The target is an HTH arsR-type domain-containing protein from Companilactobacillus.

Target sequence: MTIEQTVKVHRALGDITRFKIVLHLQNGRSLCPSDLSHELNEIPASTLSHHLKVLIDCGLLIREKSGTYIDYSLNFKIAEKFLTKIEIGD

Starting antibody Fv, numbered sequentially along each chain: VH: QVQLVQSGAEVRKPGASTKVSCKASGYTFTYYPIHWVRQAPGQGLEWMGIITPFKAVPTYAQKLQGRVTMTRDTSTSTVYMELSSLRSEDTAVYYCARYEYDYDTGYRKLDYWGQGTLVTVSS VL: QSVLTQPSSVSGTPGQRVTISCSGSSSNIRRYTVNWYQQLPGTAPKLLIYGDDYRPSGVPDRFSGSKSGTSASLAISGLQSEDEADYYCAARDRSLNATVFGGGTKLTVL

In silico complex, binder last:
Amino acid sequence: MTIEQTVKVHRALGDITRFKIVLHLQNGRSLCPSDLSHELNEIPASTLSHHLKVLIDCGLLIREKSGTYIDYSLNFKIAEKFLTKIEIGD
Amino acid sequence: QVQLVQSGAEVRKPGASTKVSCKASGYTFTYYPIHWVRQAPGQGLEWMGIITPFKAVPTYAQKLQGRVTMTRDTSTSTVYMELSSLRSEDTAVYYCARYEYDYDTGYRKLDYWGQGTLVTVSS
Amino acid sequence: QSVLTQPSSVSGTPGQRVTISCSGSSSNIRRYTVNWYQQLPGTAPKLLIYGDDYRPSGVPDRFSGSKSGTSASLAISGLQSEDEADYYCAARDRSLNATVFGGGTKLTVL
Repeated sequence: MTIEQTVKVHRALGDITRFKIVLHLQNGRSLCPSDLSHELNEIPASTLSHHLKVLIDCGLLIREKSGTYIDYSLNFKIAEKFLTKIEIGD
Repeated sequence: QVQLVQSGAEVRKPGASTKVSCKASGYTFTYYPIHWVRQAPGQGLEWMGIITPFKAVPTYAQKLQGRVTMTRDTSTSTVYMELSSLRSEDTAVYYCARYEYDYDTGYRKLDYWGQGTLVTVSS
Repeated sequence: QSVLTQPSSVSGTPGQRVTISCSGSSSNIRRYTVNWYQQLPGTAPKLLIYGDDYRPSGVPDRFSGSKSGTSASLAISGLQSEDEADYYCAARDRSLNATVFGGGTKLTVL
């Protein structure tokens, strides 16, 4: 990974909403934007779209094709480098 | 030369537990989720769940929730599926399969399967 | 038991074309892509088709997949004796938050 990509990943994870998106996807399944909005207490579609773009641009998420739909899943190659040792507490 | 090698056949009594292993080789273990799928004799395939090896985070089929546990050991590149409170209907061949993202097509697939582990539950 | 419906058996002679249907619903086949698996007797399933109609490397082009609405189809042209196997369709299901399979179709080559 480049220094630039590493900084992008850290900036992306520095947001509570984006961190929650990543946590919802770490189980290896993928979710569509409407499912993610539901999991995130019905956040507005434009807000979610922005967060997803940031996560895609840094490489933490993958767009999965599902017919005419797009689902989002975690890129484990990138996530492993940043999330393996993180423990979530109070 | 991706391989998933599973533990050997088992015979168990009702009410007991079984733990099947699936050892991965030929690829980076922590990059790929593993699915577990079972097949009762003469029957079709049934999805059991998925585990991500880098943080050992599972999702289970709702009908098995509370009886199934999926874990992994990154030092041996091995995933485990444990099924408790066994019943005769749990007699099946248990498979692990690797979940891969194809960057050329943008689709996911179960591209490599273990050889299967027969678990027989007999009274 | 199976969420996706397949015929229990299909037969054909060498060189013919056969199709295997897979019927589902709006929570699975209409929403998600369909994969197909071949299971030869006594072996693990092998991926045959993914993403509705893609063949992985090493799968002959005589195997093809298609999807319309809540139904999918596997076609096998130029049927060969080694194609005798069980065939399963699979898709994700949104309601069940799971992968679901068809009941399987036994292909007999006469």

All structures and binding outcomes here come from computational prediction, and none has been measured.

The first mutant combines heavy T52V and K55N in CDR-H2, and it ranks better than the starting design. Valine keeps the threonine's packing against target N27 and F76 but gives up its hydrogen bond to the target Q26 backbone. Heavy N55 now makes that bond, in place of the lysine's bonds to the backbone of target L83 and I86. The pair appears to divide the packing and polar roles well, and this mutant becomes the current lead.

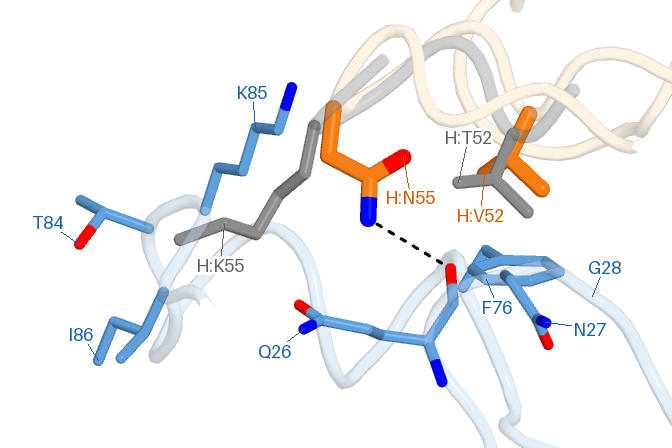
Heavy T52V and K55N near target Q26, N27 and F76, with old side chains in gray, new ones in orange and target residues in blue. Only one of the repeated predictions is pictured each time, with dashes for its possible hydrogen bonds; the text follows the consensus of the predictions, so the two can differ.

With heavy T30D and R108N, the predicted effect is strongly negative. In CDR-H1, a hydrogen bond to target E80 gives way to a close approach of two negative charges. In CDR-H3, asparagine can hydrogen-bond to target E64, but the arginine's packing and salt bridge there are lost, along with its bond to target S73. Either change could contribute, and neither is kept.

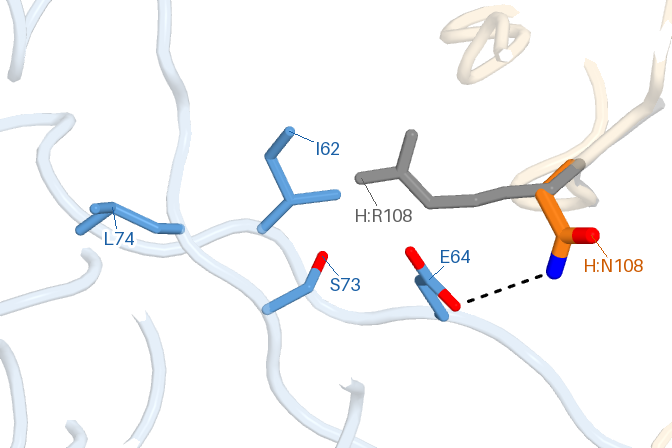
Heavy R108N beside target I62, E64 and S73.

Heavy T30P, Y31W and Y101R together rank far worse. The original residues engage target E80 and K77 from CDR-H1, and target I62, R63 and E64 from CDR-H3. The model cannot place this mutant reliably, so there are no new contacts to explain the drop.

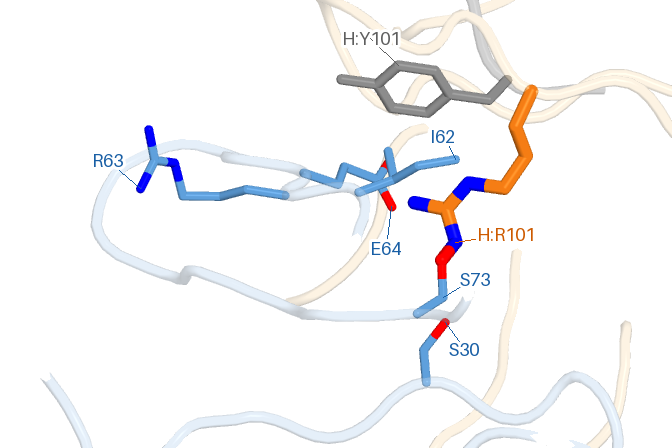
Heavy Y101R near target I62, R63 and E64.

A mutant carrying heavy Y31M, heavy G106L and light R94L also ranks far worse. Methionine packs against target K77 but lacks the tyrosine's contact with E80. Heavy L106 keeps the backbone hydrogen bond to target K65 and adds packing there. In CDR-L3, light L94 cannot replace the salt bridge to target D35, although light R31 picks one up. The cost cannot be assigned to a single mutation.

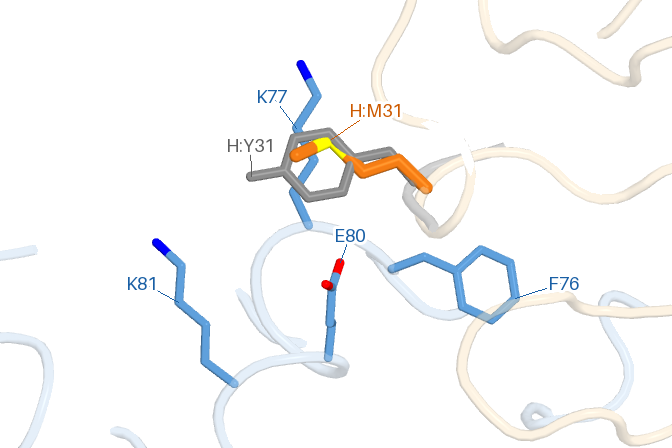
Heavy Y31M beside target K77 and E80.

Pairing heavy Y31M with F54Y has a strongly negative predicted effect. Heavy Y54 retains packing against target F76, E80 and L83, reaches A79 and hydrogen-bonds to the L83 backbone, while methionine again misses E80. Its presence in two poor mutants makes Y31M a suspect, though it is never tested alone.

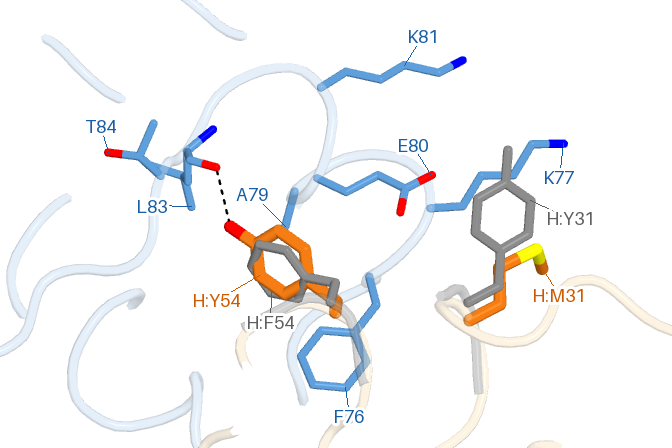
Heavy F54Y and Y31M near target F76, K77, E80 and L83.

The combination of heavy V57I, G106W and R108F ranks better. Heavy I57 packs against target Q26 and N27, where valine met N27 and K85. Tryptophan keeps the backbone bond to target K65 and covers R63, K65 and I70. Phenylalanine lies against target E64 and S73 without the arginine's polar bonds. Since asparagine fared poorly here, position 108 may need a substantial packing surface more than a charge. All three mutations enter the current lead.

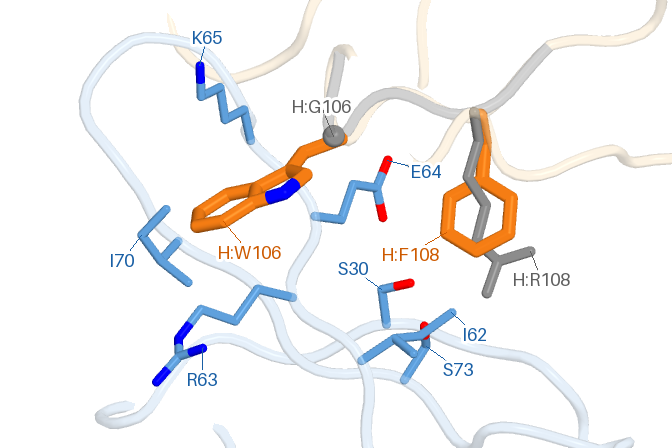
Heavy R108F and G106W near target R63, E64, K65, I70 and S73.

Heavy V52T with light R92K leaves the ranking about the same. Threonine packs against target N27 and F76 as the similarly shaped valine does. Lysine preserves the salt bridge that light R92 makes to target E64 in the current lead, but loses the bond to the S30 backbone. These conservative swaps are not kept.

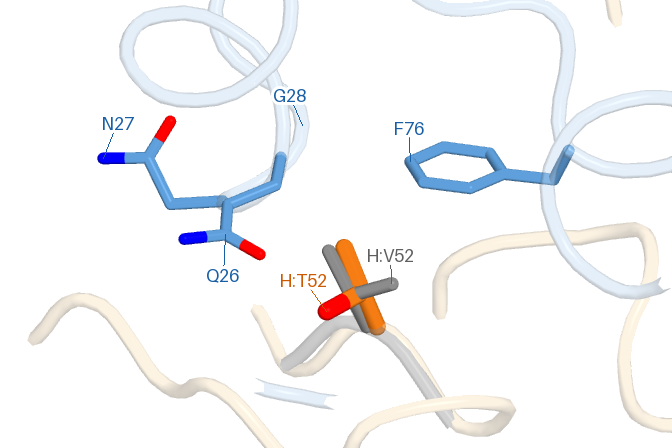
Heavy V52T beside target N27 and F76.

For heavy Y31E and W106Q, the predicted effect is neutral. Glutamate packs against target K77 but sits near the like-charged E80, and neighbouring heavy Y32 gains packing and a hydrogen bond with K77. Glutamine keeps only the backbone bond to target K65. The tryptophan's broad packing therefore seems dispensable, or its loss is offset. The current lead stays.

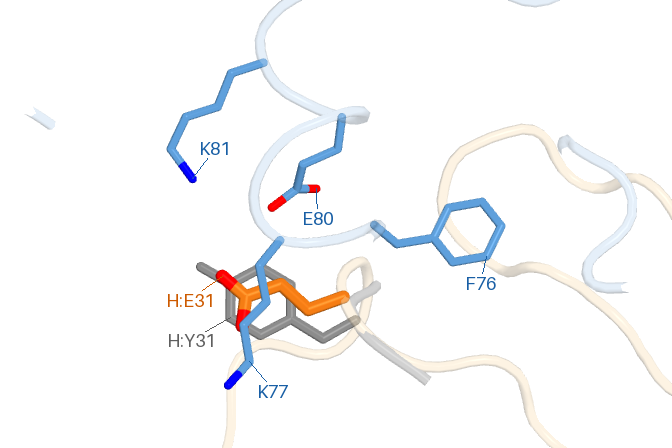
Heavy Y31E near target K77 and E80.

Heavy Y32W, heavy Y103D and light R92I together rank level with the current lead and are set aside. Tryptophan turns a marginal contact with target K77 into packing. Heavy Y103 only grazes the target, and aspartate makes no lasting contact. Light I92 loses the interactions with target S30 and E64, which suggests that they are not essential.

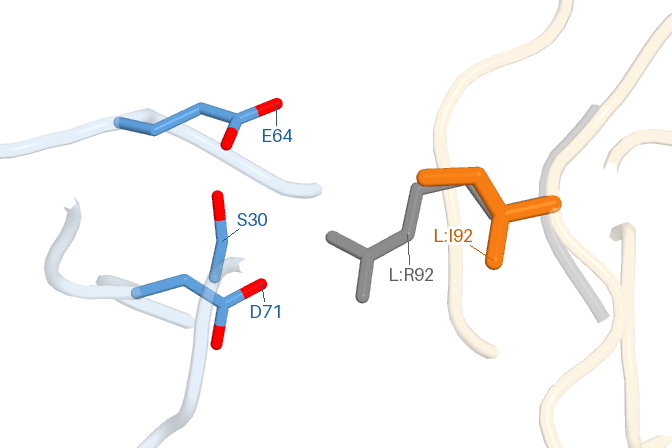
Light R92I near target S30 and E64.

The mutant with heavy Y31E, W106Q and Y107H ranks better. Tyrosine at 107 packs against target K65, whereas histidine packs against E64 and hydrogen-bonds to it. Target E64 also gains hydrogen bonds from the heavy F108 backbone and light T33, while heavy Q106 is left with only glancing contacts and light R31 loses its bonds to target S66. Heavy E31 sits as it did before.

Because Y31E and W106Q were neutral without it, Y107H accounts for the gain in this background. A compact ring that can donate a hydrogen bond plausibly suits the carboxylate of target E64. This mutant becomes the current lead.

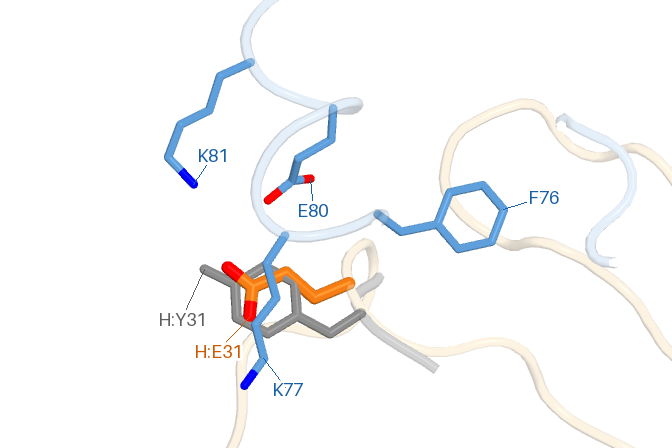
Heavy Y31E beside target F76, K77, E80 and K81.

The predicted effect of heavy E31Y, V52T and H107K is strongly negative. Tyrosine restores packing against target E80, and threonine keeps the valine's contacts. Lysine packs against target E64 but hydrogen-bonds to the K65 backbone instead. The two reversions restore residues tolerated earlier, so H107K is the likeliest cause. A positive charge near target E64 seems to be no substitute for the histidine's bond.

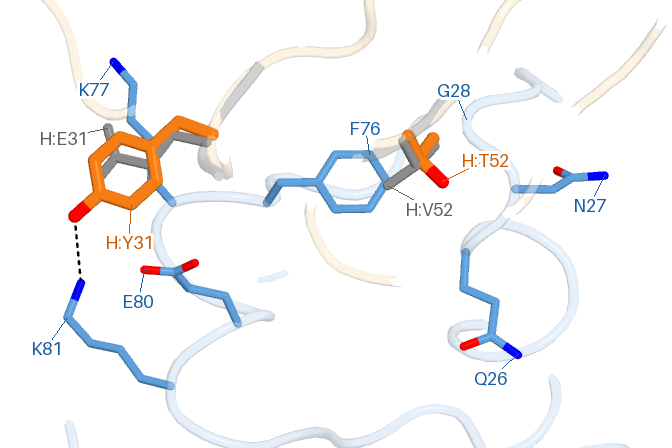
Heavy E31Y and V52T near target N27, F76, K77 and E80.

Heavy Y32V, heavy Y101F and light R31W yield a mutant that ranks worse. Valine no longer reaches target K77. Without a hydroxyl, heavy F101 keeps its packing against target I62 but loses both packing and the backbone bond at R63. In CDR-L1, tryptophan still meets target Y69 but cannot form the salt bridge to D71, which passes to light R92. Any of these losses may matter.

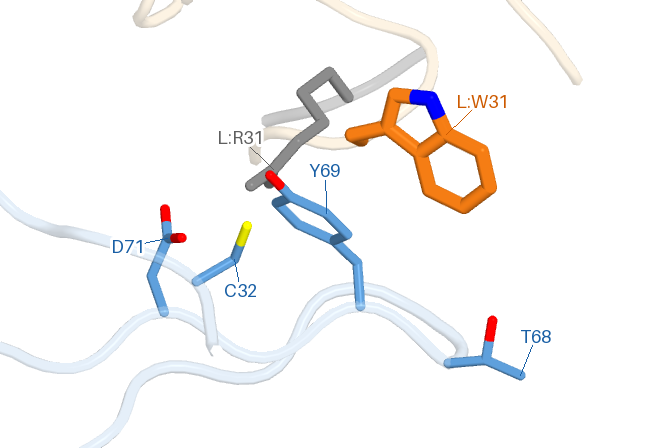
Light R31W beside target Y69 and D71.

Heavy F54L with light Y32H makes no clear difference to the ranking. Leucine stays against target F76 and E80, trading L83 for A79 and T84, so this site may not require an aromatic ring. Histidine gains a hydrogen bond to target D71, whose salt bridge moves from light R31 to light R92. Neither mutation is kept.

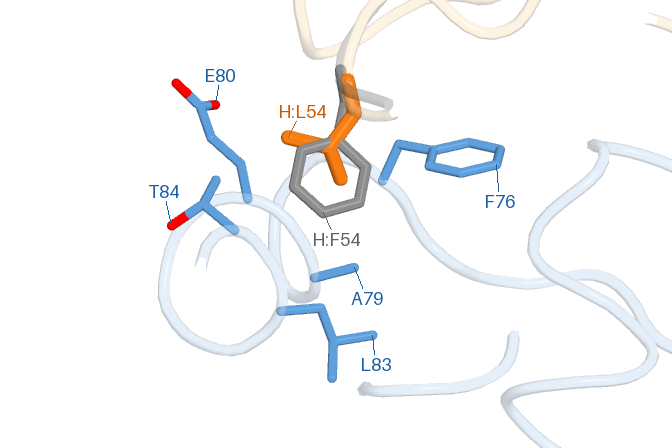
Heavy F54L near target F76, A79, E80, L83 and T84.

With heavy Y32R, heavy H107N and light R31K, the predicted effect is negative. Arginine replaces a hydrogen bond to target K77 with a like charge nearby. Asparagine scarcely contacts target E64, and the bonds to E64 from the heavy F108 backbone and light T33 disappear too. Light K31 bonds to target S66 through its backbone but loses Y69 and D71. The result is consistent with a role for heavy H107 in organizing this region, without isolating it.

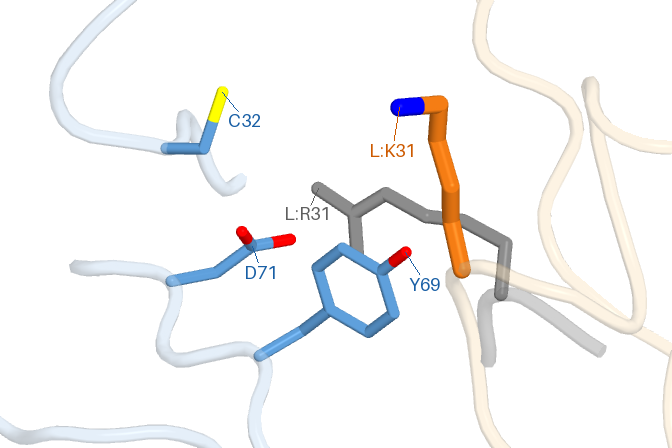
Light R31K near target Y69 and D71.

A mutant with heavy T30D, Y32K and F108I ranks about the same and is not adopted. Aspartate packs against target E80 despite their like charges, and lysine loses touch with target K77. Isoleucine keeps the packing and backbone bond at target E64 but no longer reaches I62 or S73. The tolerance of T30D here points toward R108N as the cause of the earlier drop, although the backgrounds differ.

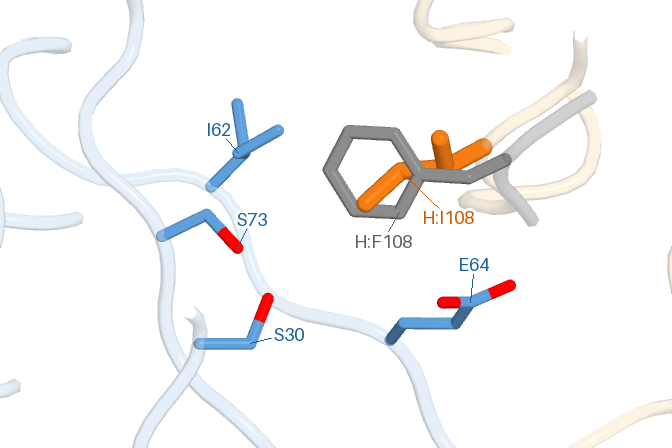
Heavy F108I beside target I62, E64 and S73.

The best design overall is the current lead, which carries heavy Y31E, T52V, K55N, V57I, G106Q, Y107H and R108F with an unchanged light chain. It ranks far better than the start, and its interface is predicted with confidence.

Final sequence: VH: QVQLVQSGAEVRKPGASTKVSCKASGYTFTEYPIHWVRQAPGQGLEWMGIIVPFNAIPTYAQKLQGRVTMTRDTSTSTVYMELSSLRSEDTAVYYCARYEYDYDTQHFKLDYWGQGTLVTVSS VL: QSVLTQPSSVSGTPGQRVTISCSGSSSNIRRYTVNWYQQLPGTAPKLLIYGDDYRPSGVPDRFSGSKSGTSASLAISGLQSEDEADYYCAARDRSLNATVFGGGTKLTVL

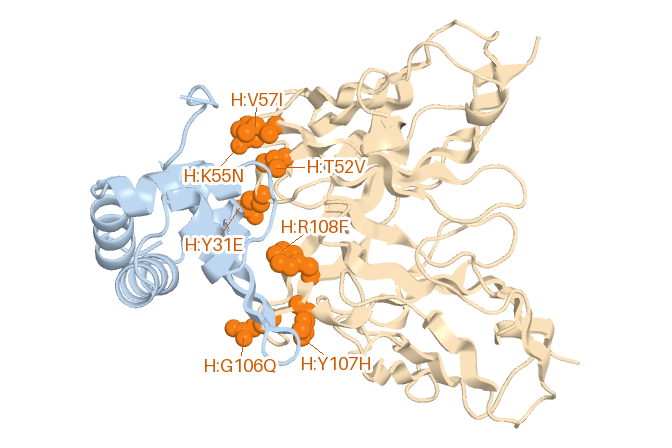
The final complex, with the target in pale blue, the binder in pale orange and the side chains that differ from the start as orange spheres.

Against this target, the predictions favor a CDR-H3 that surrounds target E64 with packing and hydrogen bonds. Histidine at heavy 107 has the clearest support, alongside a hydrophobic side chain such as phenylalanine or isoleucine at heavy 108. In CDR-H2, they favor a small branched residue at heavy 52 and phenylalanine or leucine at heavy 54 against target F76, with heavy N55 and I57 meeting target Q26 and N27.

Heavy Y101 against target I62 and R63, light R31 at target Y69 and D71, and light R94 at target D35 seem worth retaining, since every mutant that replaces one ranks worse. Heavy 30, 32 and 106 and light 92 look more forgiving. The predictions argue against methionine at heavy 31, lysine or asparagine at heavy 107 and asparagine at heavy 108, though each of these was seen only in combination with other mutations.